Designing a minibinder for the ferredoxin-type protein NapF

The target is NapF, a ferredoxin-type protein from Rhodospirillales, and the sequence used may cover just one domain of it.

Target sequence: MSGLMSRRTLLTRRTESRAPSGPRPPWSIDTFAAACDGCGACLTSCPEHILVKGADGRPVVDFTRGGCTFCGDCDTACVARDGRPAAIDRKAFDGAGSLPVLARLGAACISIQGVTCRLCGDPCESRAIKFRPLPGGRVLPEIADESCNGCGVCVSTCPVGALSMAPLVRA

Starting binder, 64 residues: QSYLYLIFKKLDKKNEYKIKIYRGDELKPEFPTRLNERVIRTLKLLLARQYRIKESYIKVFIIQ

Predicted structure:
Amino acid sequence: MSGLMSRRTLLTRRTESRAPSGPRPPWSIDTFAAACDGCGACLTSCPEHILVKGADGRPVVDFTRGGCTFCGDCDTACVARDGRPAAIDRKAFDGAGSLPVLARLGAACISIQGVTCRLCGDPCESRAIKFRPLPGGRVLPEIADESCNGCGVCVSTCPVGALSMAPLVRA
Amino acid sequence: QSYLYLIFKKLDKKNEYKIKIYRGDELKPEFPTRLNERVIRTLKLLLARQYRIKESYIKVFIIQ
């Protein structure tokens, strides 16, 4: 048994109430933590109300509250000031926007358990969720990672909490 | 026609339930869920559509 593992566990105490975790808002620059002062303007401006303060007092997306529509209001609210660049800067990015997370289907999915359900597909605008037919009228939801933009709308849509957003890790 | 029984049995963990769905001799595999009003309403709608029955034929029981 490694004492380093036990010592690390003892030194990094886990809190009873975990601070919200999640990706930064879309179009967040690489130096987000240095640029963002935690002013909260993006939280107030988000029409979906999905931005909350994370452990560092800076914004993260909380997918339990809903998903990102990539509307750009957080970018508009985030202004450069005090010699720092805007931490959210849509102009520095190409394309329609994405978040660095992917939808993942868990074992709680009622469609896997034989209750026909396609609810997560309806709000998926990138069409990343396909439904493979199975015998008996069942369907198997499958997520095409390359099509998922990380919006997370499917998480709050699922009635049984079978979907989550996991960090994007590409080899 | 036959009633469909949607049964939630409480597990030892807080707000965790085991779902049993049964109609006539048909019994689906049990699976875990969290329980709230949205889960109950959504399951009733989905099951009514799947079995082509009215929601009034779906009986819901919550067992401690």
């Amino acid at each position: 048994m490694s004492g380093l593992m036990s010592r690390r566990t003892l030194l990094t105490r886990r809190t009873e109430s975990r601070a919200p975790s999640g990706p930064r808002p879309p179009w967040s620059i690489d130096t987000f933590a240095a640029a963002c002062d935690g002013c909260g303007a993006c939280l107030t401006s988000c029409p979906e109300h999905i931005l909350v303060k994370g452990a560092d007092g800076r914004p993260v997306v909380d997918f339990t509250r809903g998903g990102c529509t990539f509307c750009g209001d957080c970018d508009t609210a985030c202004v450069a000031r005090d010699g720092r660049p805007a931490a959210i800067d849509r102009k520095a990015f190409d394309g329609a926007g994405s978040l660095p997370v992917l939808a993942r289907l868990g074992a709680a999915c009622i469609s896997i358990q034989g209750v026909t359900c396609r609810l997560c597909g309806d709000p998926c605008e990138s069409r990343a969720i396909k439904f493979r037919p199975l015998p008996g009228g069942r369907v198997l939801p499958e997520i095409a990672d390359e099509s998922c933009n990380g919006c997370g709308v499917c998480v709050s849509t699922c009635p049984v909490g079978a979907l989550s957003m996991a960090p994007l890790v590409r080899a | 026609q036959s009633y469909l029984y949607l049964i939630f049995k409480k597990l030892d963990k807080k707000n965790e339930y085991k779902i049993k769905i049964y109609r006539g001799d048909e019994l689906k595999p049990e699976f875990p869920t969290r329980l709230n009003e949205r889960v109950i309403r959504t399951l009733k709608l989905l099951l009514a559509r799947q079995y082509r029955i009215k929601e009034s034929y779906i009986k819901v029981f919550i067992i401690q």

The site spans two stretches of the target. One runs from I110 to L119, with a loop at G114 to C117 between helical residues. The other runs from helical S156 and T157 into a loop at C158 to V160. The starting binder faces them with its third strand and its helix. All structures and binding outcomes here are computational predictions, not measured results.

Each mutant is made from the running best, initially the starting design, and compared with it. Substitutions always refer to the binder, and the residues they touch belong to the target.

1. What happens with L46K and L47Q? Both leucines sit in the binder's helix, L46 against target C117 and L119, and L47 against V115. Result: The mutant ranks worse, and the model cannot place it reliably. Putting a charge and an amide on this face together probably costs nonpolar contact, though the share of each is unknown.

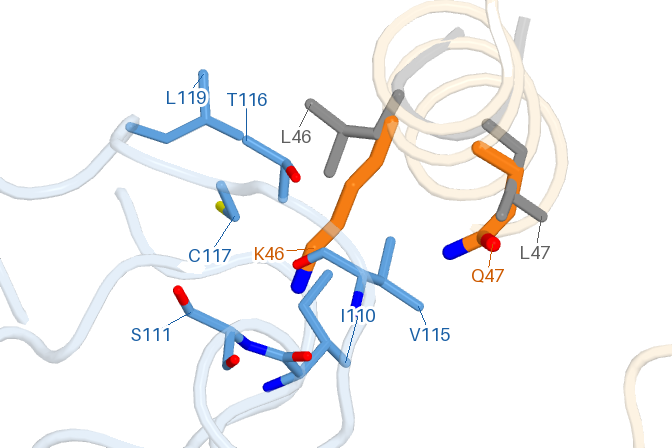
Overlay of L46K and L47Q near target V115, C117 and L119, with old side chains gray, new ones orange and target residues blue. In every panel, a dashed line is a polar contact in that particular model; a bond that most other predictions lack is treated as absent in the text.

2. How do K44I and Q50R fare? In the helix, K44 has no lasting contact with the target, while Q50 hydrogen-bonds to the backbone of G114 and T116 and rests on V115. Result: The calculation disfavors the pair and finds no dependable pose. Glutamine's amide can both donate and accept hydrogen bonds, whereas arginine's side chain only donates, so it may match this loop less well.

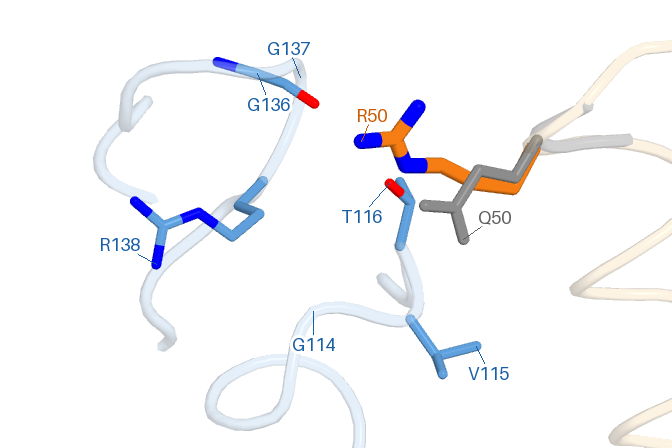
Overlay of Q50R near target G114, V115, T116 and R138.

3. What do F31I and Q50F do? F31, on the third strand, lies against target I110 and Q113, and Q50 bonds to the loop backbone. Result: The modelled interaction gets weaker, with the binder's position uncertain. Phenylalanine cannot reproduce the glutamine's hydrogen bonds, and isoleucine lacks a broad ring, so either substitution could be responsible.

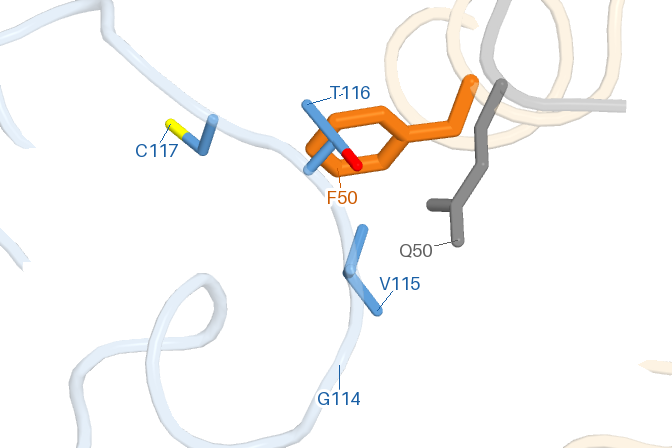
Overlay of Q50F near target G114 to C117.

4. What follows from R38V and L46V? The helix residue R38 hydrogen-bonds to the backbone of target S156 and T157, and L46 touches C117 and L119. Result: This mutant ranks worse and has no trustworthy pose. Valine is short, has no side-chain hydrogen bonds to offer and suits helices less well than either original residue, all of which may contribute.

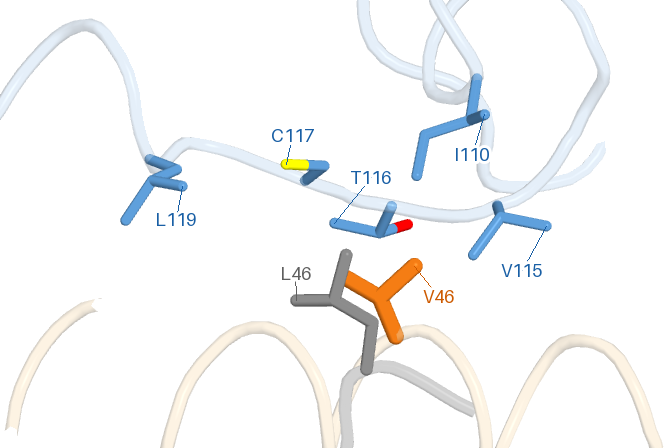
L46V near target T116, C117 and L119.

5. What is the effect of R38L with V39I? R38 bonds to the target's S156 and T157 backbone, and its helix neighbor V39 only grazes P159 and V160. Result: The modelled interface deteriorates, leaving the docking unresolved. Backbone carbonyls at the end of a helix are natural partners for arginine, and leucine cannot bond to them. The extra bulk at position 39 may also matter.

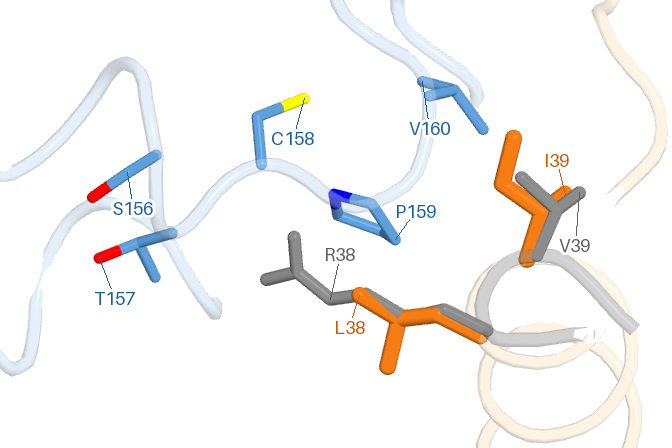
Overlay of R38L and V39I near target S156 to V160.

6. How does F31Q do alongside V39I? F31 covers target I110 and Q113, while V39 sits at the fringe of P159 and V160. Result: The mutant is disfavored by the calculation, which settles on no clear pose. A flexible, polar glutamine is plausibly a poorer cover for I110 than an aromatic ring, but its effect cannot be separated from that of V39I.

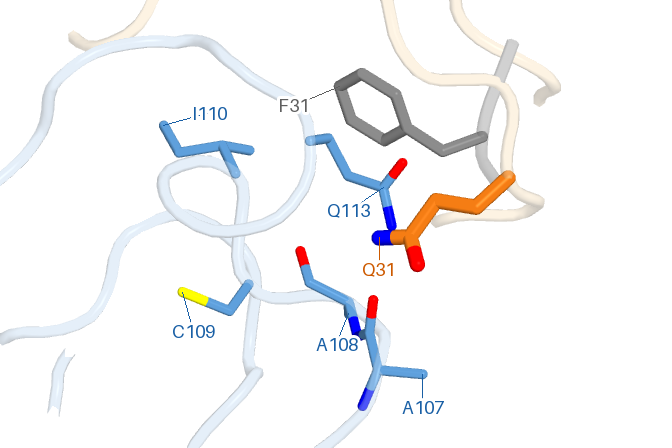
Overlay of F31Q near target C109, I110 and Q113.

7. What about F31T and Q50L? The original residues meet target I110 and Q113 on one side, and G114 to T116 on the other. Result: The ranking is worse, and no binding mode is predicted with confidence. Threonine offers much less surface than phenylalanine. Leucine is close to glutamine in size, but would probably leave the loop's backbone without a polar partner.

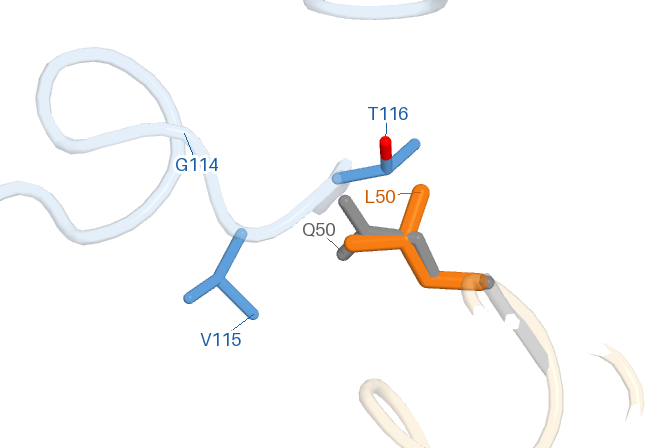
Overlay of Q50L near target G114, V115 and T116.

8. What comes of T33I and L46N? T33, on the third strand, just brushes target V160, and L46 rests on C117 and L119. Result: The mutant ranks far better and becomes the running best. I33 lies against P159 and V160, while N46 touches T116 and R118 and hydrogen-bonds to R118 and the C117 backbone. The binder shifts, bringing I21 onto V115 and giving K28 a contact and a hydrogen bond with Q113. R38 loses its bonds to S156 and T157, and T42 leaves P159. The likely gain comes from matching a nonpolar side chain to a nonpolar patch and a small amide to exposed polar groups, though neither substitution is tested alone.

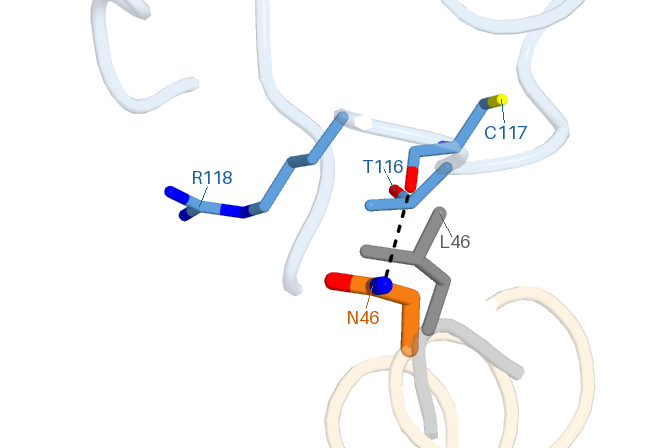
Overlay of L46N near target T116, C117 and R118.

9. Where do I21K, V39L and Q50E lead? I21, on the second strand, now touches target V115, and V39 touches L119 and P159. Q50 bonds to the G114 and T116 backbone and to the T116 side chain, and contacts G137. Result: The modelled interaction gets much weaker, and the pose becomes unreliable. Lysine brings a charge to a nonpolar contact, leucine changes the shape at position 39, and glutamate cannot donate hydrogen bonds as glutamine does. Any of these could contribute.

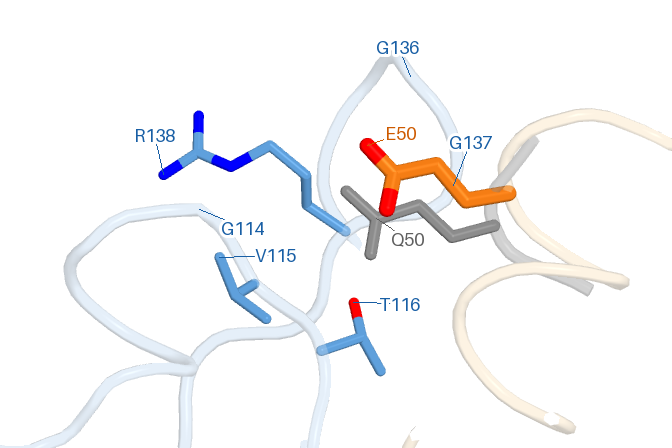
Overlay of Q50E near target G114, T116, G137 and R138.

10. What happens with P29L and T42V? P29, on the third strand, has no regular target contact, and T42 in the helix touches L119. Result: The modelled interface improves, and this mutant is the new running best. L29 lies against G114, and V42 reaches both L119 and P159. In another shift of pose, F31 picks up Q113 and V115 and R38 regains its bond to the T157 backbone, while I21 draws back from V115 and K28 from Q113. Valine resembles threonine with a methyl in place of the hydroxyl, which probably suits these nonpolar neighbors. Replacing proline may also help the strand.

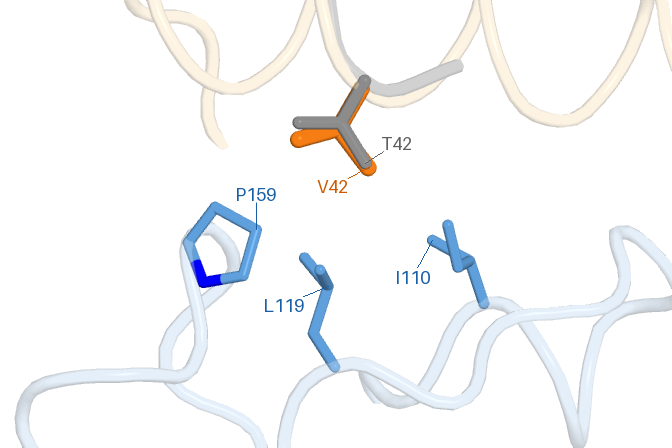
Overlay of T42V near target I110, L119 and P159.

11. How do I21V, F31W and L47K fare? All three original residues are near target V115: I21 skims it, L47 rests on it, and F31 touches it along with Q113. Result: The calculation strongly disfavors the mutant and cannot dock it convincingly. Lysine puts a charge beside V115 and tryptophan may be too large, so the nonpolar cluster there is plausibly disrupted.

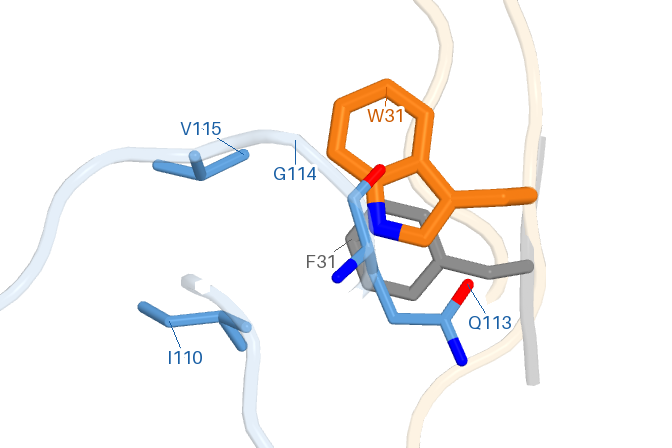
Overlay of F31W near target I110, Q113, G114 and V115.

12. What do L11I and A48S do? Neither L11, in a loop, nor A48, in the helix, makes steady contact with the target. Result: The mutant ranks far worse, with no reliable pose. Target contacts do not explain this. One possibility is a disturbance of the binder's own fold, since serine supports a helix less well than alanine.

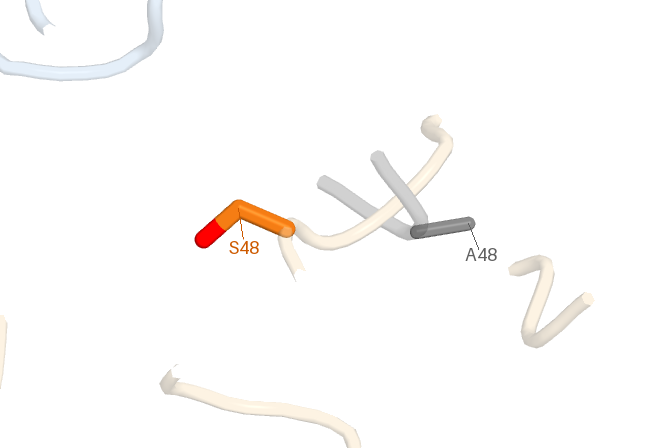
Overlay of A48S, with no target residue close enough to be drawn.

13. What is the effect of R38K and L47H? R38 bonds to the target's T157 backbone and lies against P159, while L47 touches V115. Result: The modelled interface deteriorates sharply, and the binder's placement is uncertain. Lysine keeps the charge but lacks arginine's flat, multi-donor head, and histidine is more polar than leucine. Either loss might account for the drop.

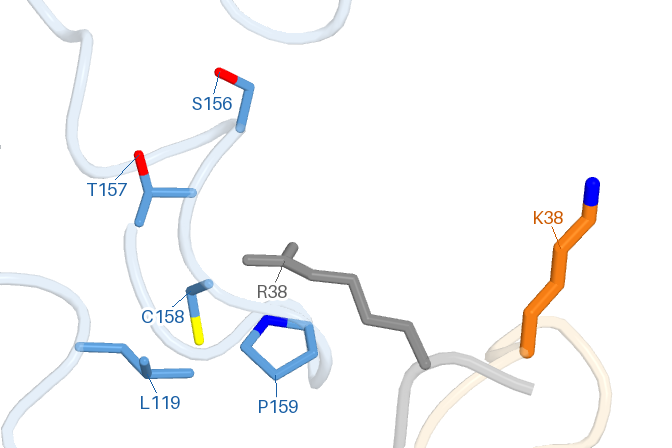
Overlay of R38K near target S156, T157 and P159.

14. What follows from R38F and V39I? R38 meets target T157 and P159, and V39 now sits against P159 and V160. Result: The modelled interaction gets weaker. F38 still touches P159 but has no bond to T157, I39 keeps the valine's partners, and V42 loses P159. Packing on the proline apparently does not make up for the missing hydrogen bond, or the added bulk may ease V42 away.

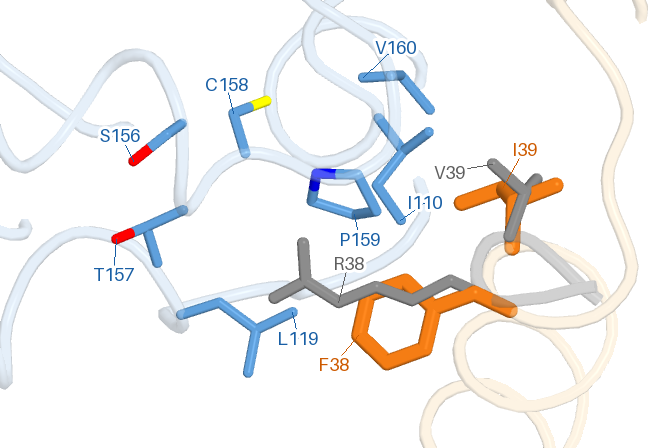
R38F and V39I near target T157, P159 and V160.

15. What about N36E, V39A and Q50M? The loop residue N36 is in marginal contact with target P159, V39 rests on P159 and V160, and Q50 bonds to the G114 and T116 backbone. Result: The ranking is much worse, and no credible pose emerges. Alanine offers less packing surface, methionine lacks the amide, and glutamate adds a charge near the nonpolar patch, so several losses may combine.

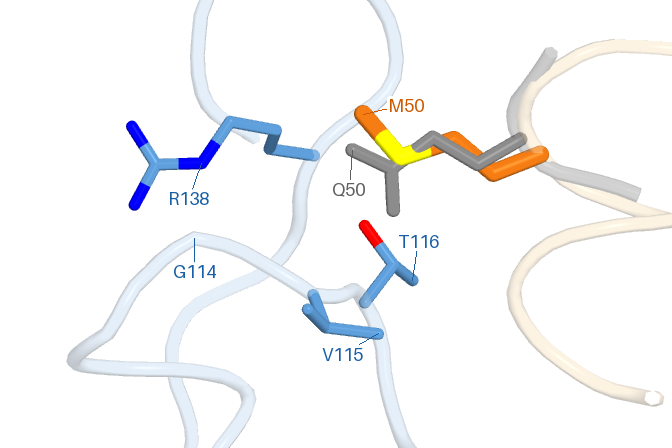
Overlay of Q50M near target G114, V115, T116 and R138.

16. How do L29T and V39F do? L29 touches target G114, and V39 touches P159 and V160. Result: This pair is heavily disfavored by the calculation, which leaves the pose in doubt. Threonine may be too short to cover G114, and phenylalanine too bulky for the valine's place. Every mutant that makes position 39 larger or smaller has ranked lower so far, although always with other changes.

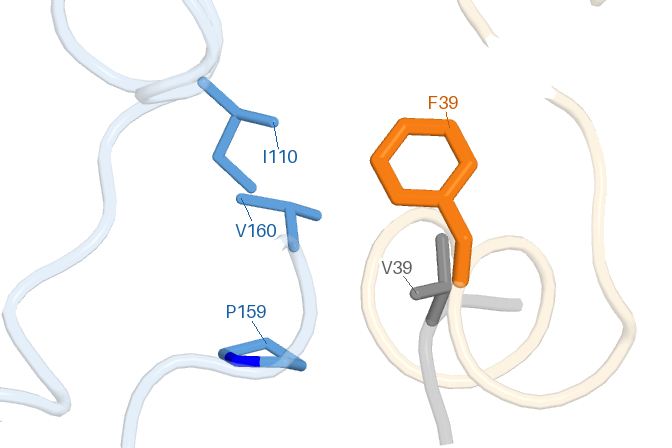
V39F near target I110, P159 and V160.

17. What comes of F31L and Q50E? F31 lies on target Q113 and V115, and Q50 bonds to the backbone of G114 and T116. Result: The modelled interaction becomes far weaker, without a dependable pose. Both substitutions look conservative, yet leucine gives up the flat ring and glutamate swaps a hydrogen-bond donor for a negative charge, which backbone carbonyls would probably repel.

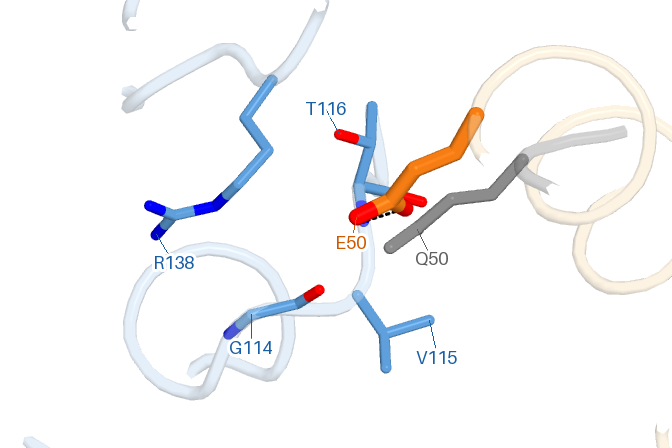
Q50E near target G114, V115, T116 and R138.

18. Where do Y22F, R34P and K44I lead? Y22 is on the second strand, R34 in a loop and K44 in the helix, and none is in steady contact with the target. Result: The mutant ranks better and takes over as the running best. P34 now rests on V160, which V39 no longer touches, while F22 and I44 stay clear of the target. Proline may supply nonpolar contact and stiffen the loop, though the other two could help through the fold. K44I also appears in mutant 2, which makes Q50R the likelier cause of that decline.

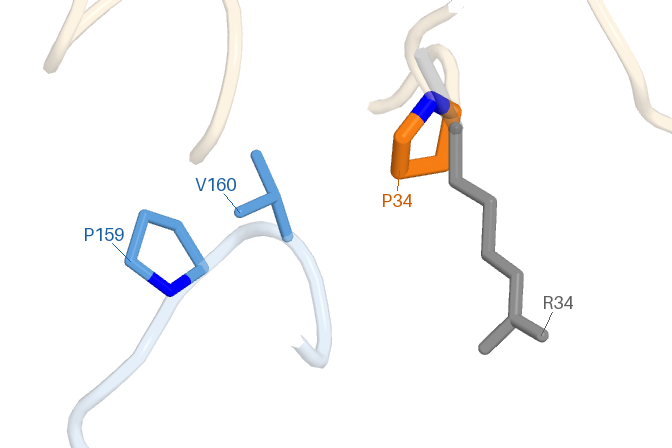
R34P near target P159 and V160.

19. What happens with L29Y, R38W and N46Y? L29 touches target G114, R38 bonds to the S156 and T157 backbone and lies on P159, and N46 bonds to the T116 backbone. Result: The modelled interface deteriorates greatly. Y29 touches G114 and V115 and bonds to the G114 backbone. W38 spreads over L119 and T157 to P159, and Y46 covers T116 to L119, bonding to the L119 backbone. However, the original hydrogen bonds from positions 38 and 46 are gone, V42 loses L119, and L43 loses V115. The large rings probably hold the helix away from the surface despite their own contacts.

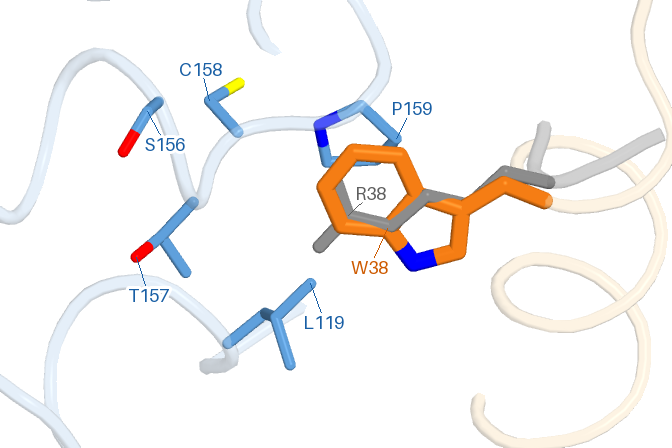
R38W near target L119 and S156 to P159.

The best design overall is mutant 18, which carries T33I and L46N, then P29L and T42V, then Y22F, R34P and K44I. It ranks far better than the start, and its interface is predicted with confidence.

Final sequence: QSYLYLIFKKLDKKNEYKIKIFRGDELKLEFPIPLNERVIRVLILNLARQYRIKESYIKVFIIQ

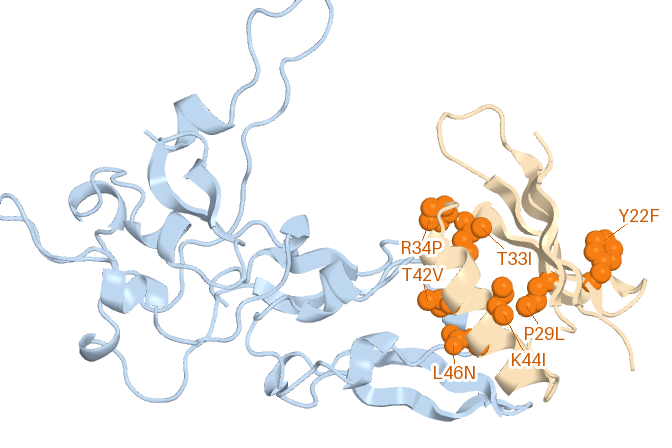
The whole final complex, with the target pale blue, the binder pale orange and the side chains that differ from the start as orange spheres.

For this target, the predictions favor a binder that covers two nonpolar patches and hydrogen-bonds to the backbone beside them. Around target G114 and V115, they favor leucines at binder positions 29, 43 and 47, with F31 also reaching I110 and Q113. Across target L119, P159 and V160, they favor compact nonpolar side chains: I33, P34, V39 and V42. The preferred polar partners are R38 for the backbone of S156 and T157, N46 for that of T116, and Q50 for that of G114 and T116.

The calculations disfavor mutants that replace F31, R38 or Q50, even with similar residues, as well as those that put a polar side chain at 47, resize V39 or crowd the interface with large rings. Even mild changes away from the site can rank poorly. Because every mutant combines substitutions, these preferences for individual positions remain inferences from the model.